Student: A tyrosine stands just past the end of a helix in this site, ahead of a loose tail. It belongs to the target, an anthrax toxin lethal factor-related metalloendopeptidase from Paenibacillus larvae.

Target sequence: MKLYTLFHEFGHTVDHLLFDNISLEEEFSEIYEEEKDKITIEDYIKIDSEEFFAGIFGYLYSPYPQIREQIQREAPKTCEFIKNLVENYQPDESTEAA

Starting nanobody: QVQLVESGGGVVQPGRSLRLSCAASGSNFYSVEMGWYRQAPGKQRELVASILSIVDKINYADSVKGRFTISRDNSKNTMYLQMNSLKPEDTAVYYCYAIVVVRGPGGKIHSGDYWGQGTQVTVSS

Computed backbone of the complex, before any changes:
């Protein structure tokens, strides 16, 4: 498995499981529409807001500094949105047993 | 398939310490989040501590802050909970959990959450 593919799937997991499909909410959809055509790194992730969230997540937390710097330059609002989600994440304080 | 196995529970006196371990086994998986929940009789399962793996962000329940420390050893796929200054109120079954990304058959990638069977911690004089 390529390292980027793994981080891309982490992005989907964060979106879907930790933040309850936040990439589909209006606030993120507006950021996606604003920034989707400003990135140069990959075309596939522009296809919808879910893939954009996951793809930018993967580049933002990539181990390669040049890629992290590039994506923050190209999609700063998306990167800040994701960073704020991660920094403020709190797991559920209680749960019904699975 | 991912399996989580807890160990280290037992019966101890108030003020003593225990260290819980959670070993994650399986192939082709990576943790997004790992943590500990506990459940006392008649109560909901409640968060104790968690680690969001990508940035090592740790959260603790208020009731355990300063007494419990969560940590992990990525080389062994093992998470630990050091429980100091134990109180009778800490008596519960402790469950580890993980949210993971798994590479399945045919190279397909999916995510899921997993729970261990639990380990009993009893703090009693």
């Amino acid at each position: 498995m390529k390292l980027y593919t793994l981080f891309h799937e982490f992005g989907h997991t964060v979106d879907h499981l930790l933040f309850d499909n936040i990439s589909l909410e209006e606030e993120f959809s507006e950021i996606y529409e604003e920034e989707k055509d400003k990135i140069t790194i990959e075309d596939y992730i522009k296809i919808d807001s879910e893939e954009f969230f996951a793809g930018i997540f993967g580049y933002l937390y990539s181990p390669y500094p040049q890629i992290r710097e590039q994506i923050q330059r190209e999609a700063p609002k998306t990167c800040e949105f994701i960073k704020n989600l991660v920094e403020n994440y709190q797991p559920d304080e209680s749960t019904e047993a699975a | 398939q991912v399996q989580l196995v807890e160990s280290g529970g037992g019966v101890v006196q108030p003020g003593r310490s225990l260290r819980l371990s959670c070993a994650a086994s399986g192939s082709n998986f990576y943790s997004v989040e790992m943590g500990w929940y506990r459940q006392a009789p008649g109560k909901q399962r409640e968060l104790v501590a968690s680690i969001l793996s990508i940035v090592d962000k740790i959260n603790y329940a208020d009731s355990v802050k300063g007494r419990f420390t969560i940590s992990r050893d990525n080389s062994k796929n093992t998470m630990y909970l050091q429980m100091n200054s134990l109180k009778p109120e800490d008596t519960a079954v402790y469950y580890c959990y993980a949210i993971v990304v798994v590479r399945g058959p045919g190279g397909k990638i999916h995510s899921g959450d997993y729970w261990g069977q639990g380990t009993q911690v009893t703090v009693s004089s």

How should I read the comparisons?

Tutor: Every structure and binding outcome here is computed, not measured. Numbering runs sequentially along each chain, without an antibody scheme. At the start, the nanobody's CDR loops cover the target's helices and that tyrosine, Y89, while its framework holds the tail.

Student: Where does the binder mutation I99R fall: stronger, weaker or unchanged?

Tutor: Unchanged, by prediction. In CDR3, isoleucine rests against target L18. Arginine's long stem reaches L17 too, but binder S111 loses its hydrogen bond to target T13, perhaps cancelling the gain. I99 stays.

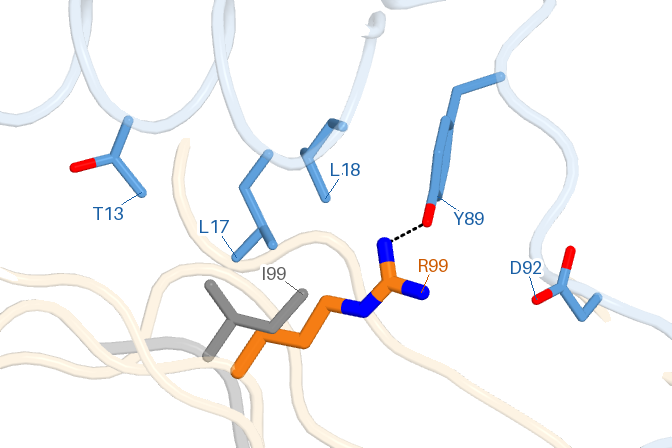
I99R near target T13, L17 and L18, with the old side chain gray, the new one orange and target residues blue. Throughout, dashed lines are the polar contacts of just the one model drawn; the text counts only contacts that most of the models share.

Student: Does E33N bind less well than the best design so far?

Tutor: Yes, it is predicted to bind far less well. This CDR1 glutamate lies against target Y89 and hydrogen-bonds to it. Asparagine is shorter and uncharged, and leaves no reliable binding arrangement to inspect. E33 stays.

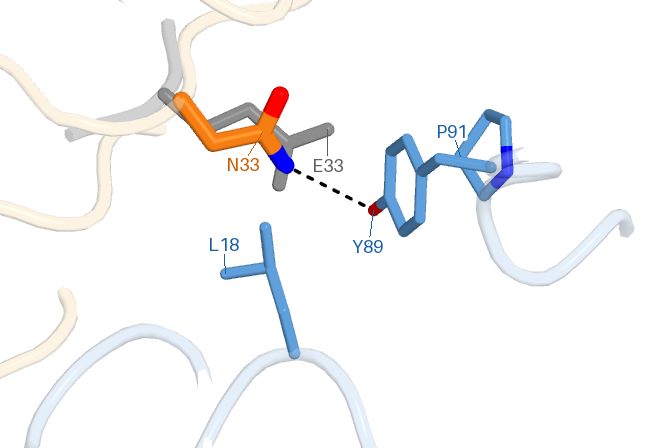
E33N with target L18, Y89 and P91.

Student: Is E33D a stronger binder?

Tutor: No, it is predicted to be weaker, and again its placement is uncertain. Aspartate keeps the charge but is one carbon shorter, which suggests that reach toward target Y89 matters. We keep glutamate.

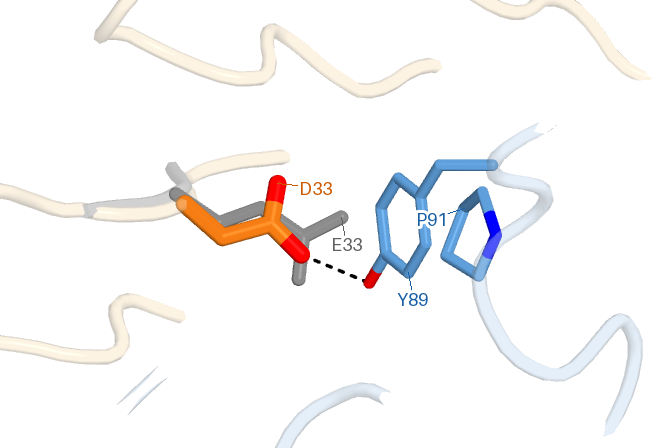
E33D with target Y89 and P91.

Student: Is D113R deleterious?

Tutor: No, it is computed to be advantageous, and becomes the best design so far. The CDR3 aspartate has no lasting target contact, whereas arginine grazes L17; binder V32 meanwhile loses target L18. Reversing the charge may suit this acidic target, but the contacts alone don't explain the gain.

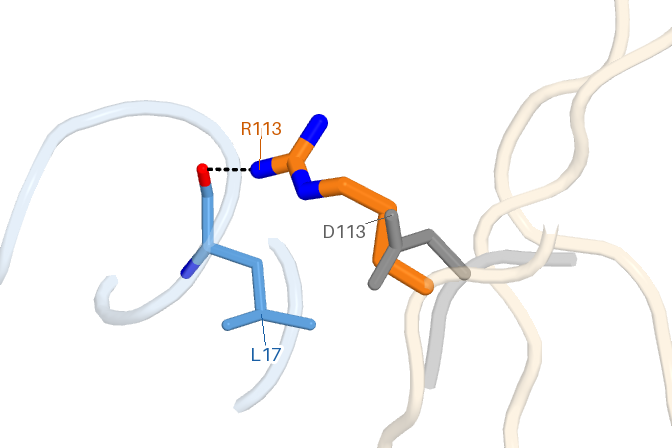
D113R beside target L17.

Student: How would you sort Y30F: stronger, weaker or unchanged?

Tutor: No change is predicted. Either ring at this CDR1 position sits against target L6 and F10, so the hydroxyl seems dispensable. Binder V32 regains target L18, but Y30 stays.

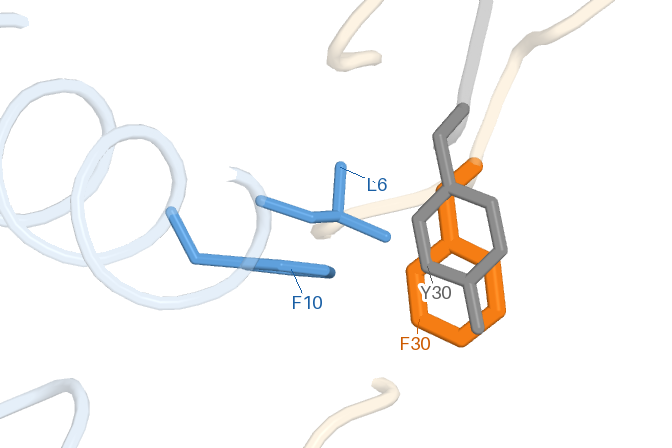
Y30F with target L6 and F10.

Student: Does G112D bind less well?

Tutor: No, just as well in the model. Glycine and aspartate both merely brush target L17 from CDR3, so there appears to be room for a side chain. Binder V101 picks up target L6 to no clear benefit, and G112 stays.

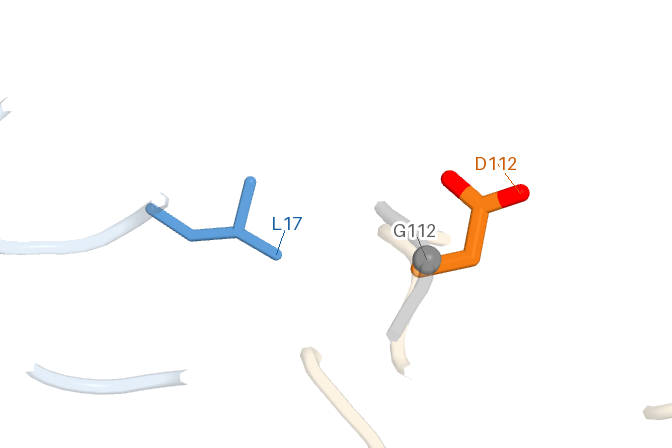
G112D beside target L17.

Student: Is S50N/R103I a stronger binder?

Tutor: Yes, it is predicted to be stronger, and both mutations carry forward. In CDR2, asparagine settles against target P91, which serine only skims. In CDR3, isoleucine turns a glancing touch on target M1 into nonpolar packing. Binder V32 regains target L18, while binder I54 and N59 lose target F7 and P91, respectively. Neither mutation can be credited alone.

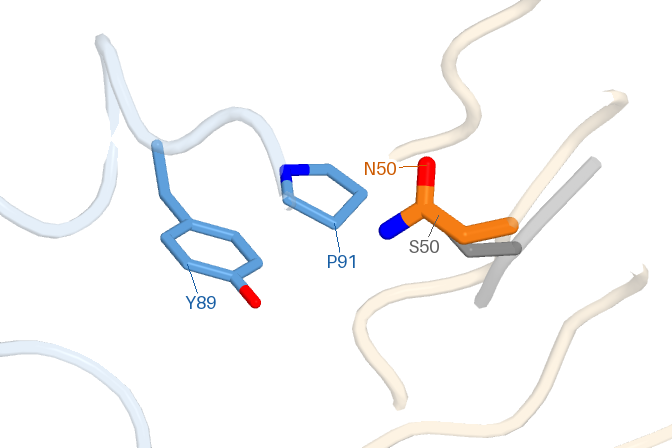
S50N with target Y89 and P91.

Student: Is I103M deleterious?

Tutor: No, it is predicted to be neutral. The longer methionine keeps target M1 and adds L6, while binder Q44 loses its hydrogen bond to target S94. Isoleucine stays.

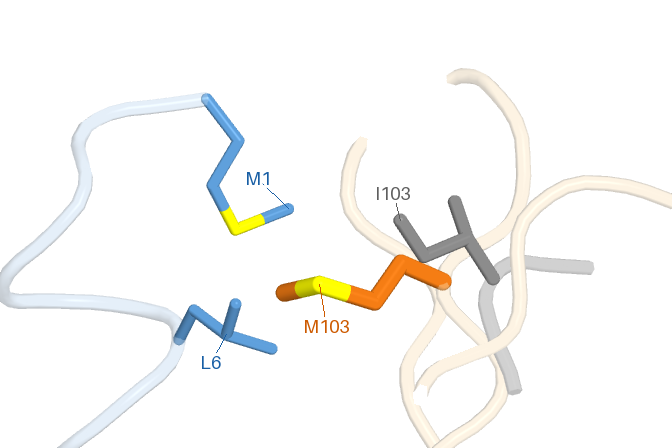
I103M with target M1 and L6.

Student: Stronger, weaker or unchanged for V32A/Y97I?

Tutor: Much weaker, by prediction, so both are dropped. In CDR1, valine meets target F10, T13 and L18, but alanine reaches only F10. At the base of CDR3, isoleucine loses tyrosine's light touch on target P91. Both shrink a side chain, and either could be responsible.

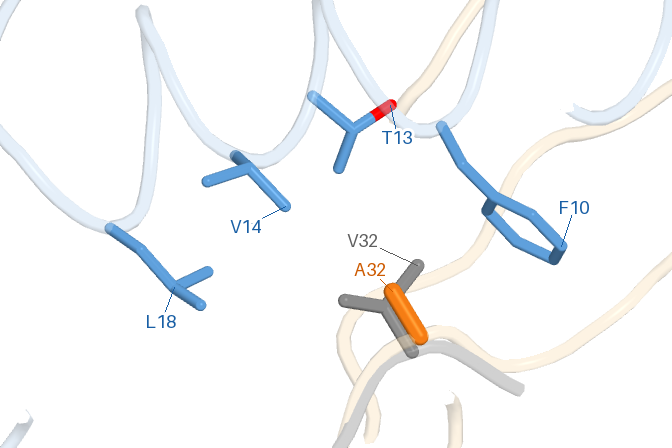
V32A with target F10, T13, V14 and L18.

Student: Does Y97D bind less well?

Tutor: Yes, far less well in the prediction. Beyond the slight contact with target P91, binder E33 loses both its hydrogen bond and its packing with target Y89, and binder V32 loses target L18. I infer that the ring supports neighboring interface residues as a small, charged group cannot. Y97 stays.

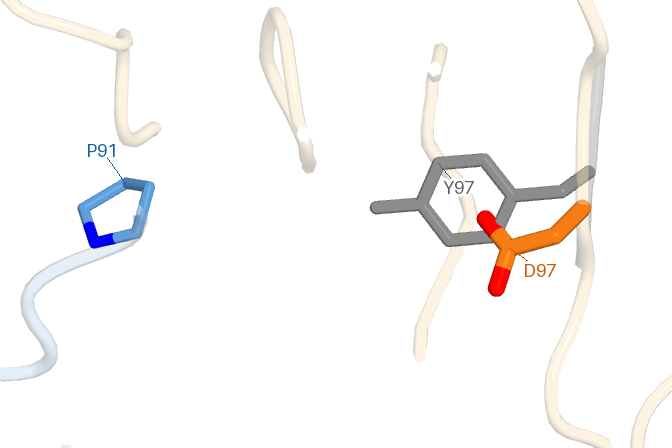
Y97D near target P91.

Student: Is I99V a stronger binder?

Tutor: No, it is modelled as equivalent. Isoleucine now contacts target L17 and L18, and valine reaches both with one carbon fewer. Binder K57 stops packing against target E87 at no evident cost. I99 stays.

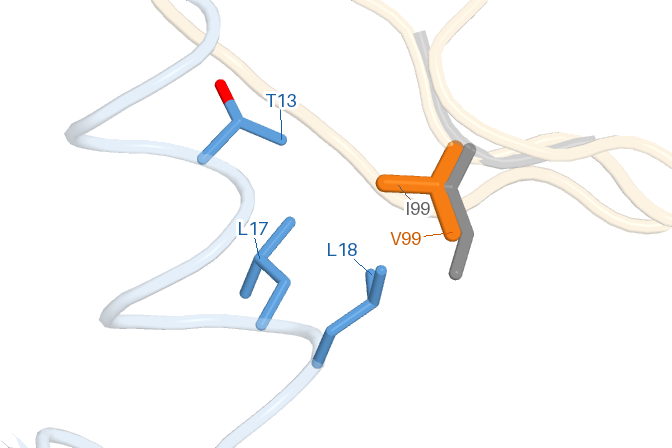
I99V with target T13, L17 and L18.

Student: Is E33V/S111Q deleterious?

Tutor: Yes, severely so by prediction, and neither is kept. Valine touches target L18 instead of bonding to Y89. In CDR3, glutamine still lies against target T13 and L17 but lacks serine's hydrogen bond to T13. The framework also loses hydrogen bonds to target S94 and T95. Earlier rounds make position 33 a suspect, though this pair cannot apportion blame.

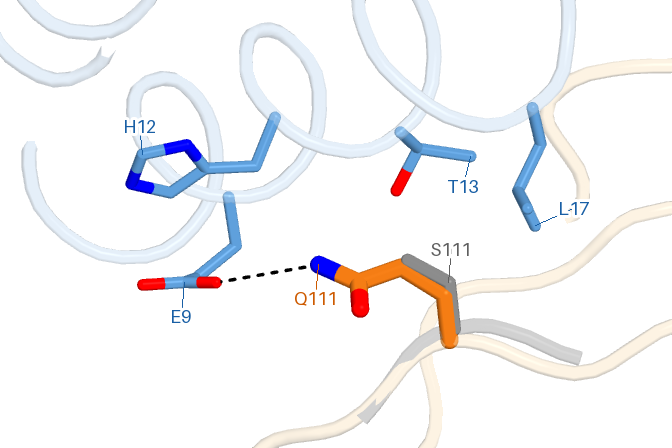
S111Q with target E9, H12, T13 and L17.

Student: Which bin takes I103T: stronger, weaker or unchanged?

Tutor: Unchanged, according to the model. The smaller, polar threonine gives up target M1 and finds no steady replacement, so that contact probably contributes little. I103 stays.

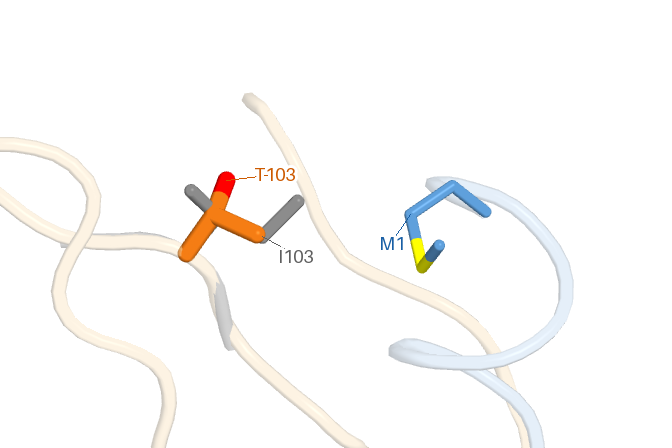
I103T near target M1.

Student: Does I99M bind less well?

Tutor: Yes, it is expected to bind less well. Methionine adds target T13 to L17 and L18, but binder V32 loses target L18, and framework R45 and W115 lose target A97 and A98, respectively. It may shift how the nanobody sits. Length alone is no explanation, since arginine was tolerated in an earlier design. We keep isoleucine.

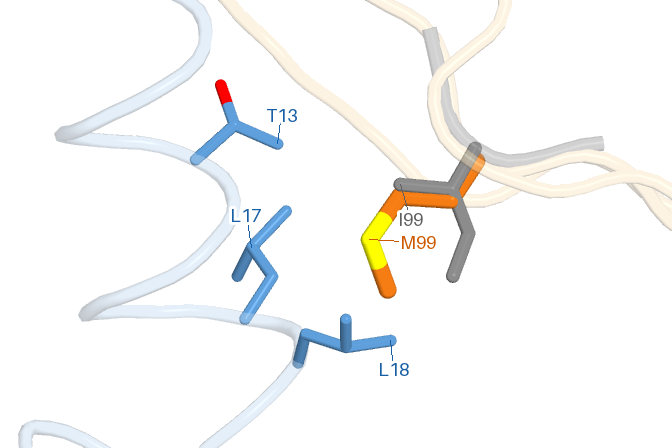
I99M with target T13, L17 and L18.

Student: Is V100A a stronger binder?

Tutor: Yes, it is predicted to be stronger, and becomes the best design so far. Neither side chain holds a target contact. Neighboring V101 gains target L6, and binder K57 loses its packing on target E87. Alanine may let CDR3 settle differently, but these contacts don't establish why it helps.

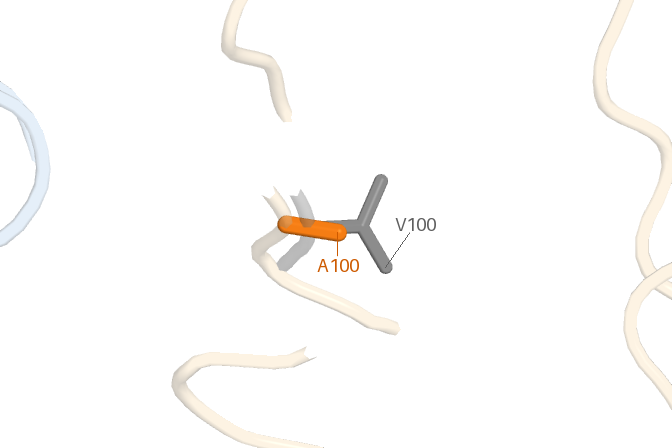
V100A, with no target residue close enough to draw.

Student: Is V32Q deleterious?

Tutor: Yes, the predicted loss is large. Glutamine keeps target F10 and T13 but misses L18, while binder S111 loses its bond to target T13 and binder V55 loses target Y61. A longer, polar side chain probably fits this largely oily patch poorly. V32 stays.

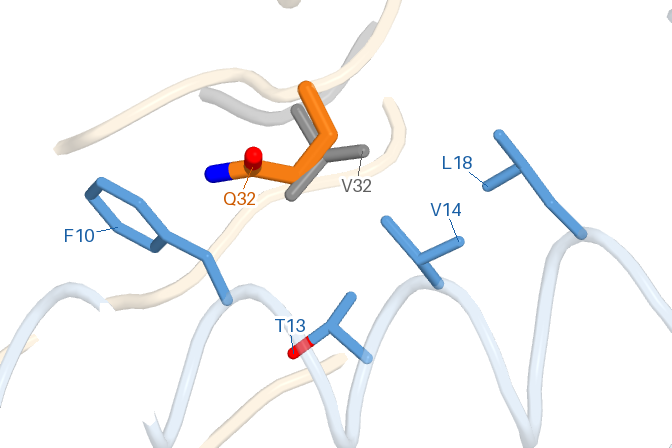
V32Q with target F10, T13, V14 and L18.

Student: How does Y30G/V101L sort: stronger, weaker or unchanged?

Tutor: Weaker, by prediction, so neither is kept. Glycine removes the ring that covers target L6 and F10, leaving a faint touch on F10. In CDR3, leucine keeps target E9 and F10 but also loses L6. Binder F29 gains target M1. Uncovering L6 may be the cost, though the two effects can't be separated.

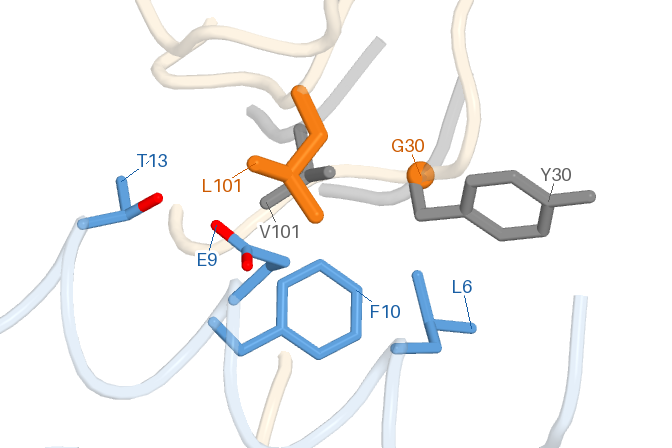
Y30G/V101L with target L6, E9, F10 and T13.

Student: Which design is best overall?

Tutor: The one carrying S50N/V100A/R103I/D113R, predicted to bind far better than the start, with a confidently modelled interface. In it, R113 hydrogen-bonds to the backbone of target L17.

Final sequence: QVQLVESGGGVVQPGRSLRLSCAASGSNFYSVEMGWYRQAPGKQRELVANILSIVDKINYADSVKGRFTISRDNSKNTMYLQMNSLKPEDTAVYYCYAIAVVIGPGGKIHSGRYWGQGTQVTVSS

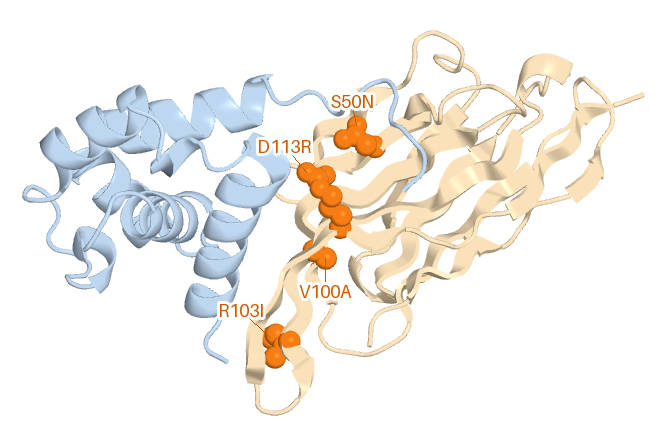
The final complex, with the target pale blue, the binder pale orange and side chains that differ from the start as orange spheres.

Student: So what does this target want from a binder?

Tutor: The predictions favor nonpolar cover for target L6, F10, L17 and L18: an aromatic ring at binder position 30, valine at 32 and 101, and isoleucine or valine at 99. They favor glutamate at 33 to reach target Y89, with tyrosine at 97 apparently in support. They also favor arginine at 113, alanine at 100, and N50 together with I103, though 103 tolerates methionine and threonine.

The best design also keeps S111 bonded to target T13, CDR2's I54 and V55 against target F57, Y61 and V86, and framework Y37, Q44, R45 and L47 bonded along target D92 to T95. None of these is varied alone.

The predictions argue against shortening E33, or placing glutamine at 32, aspartate at 97 or methionine at 99. Extra contacts by themselves are no assurance of better predicted binding.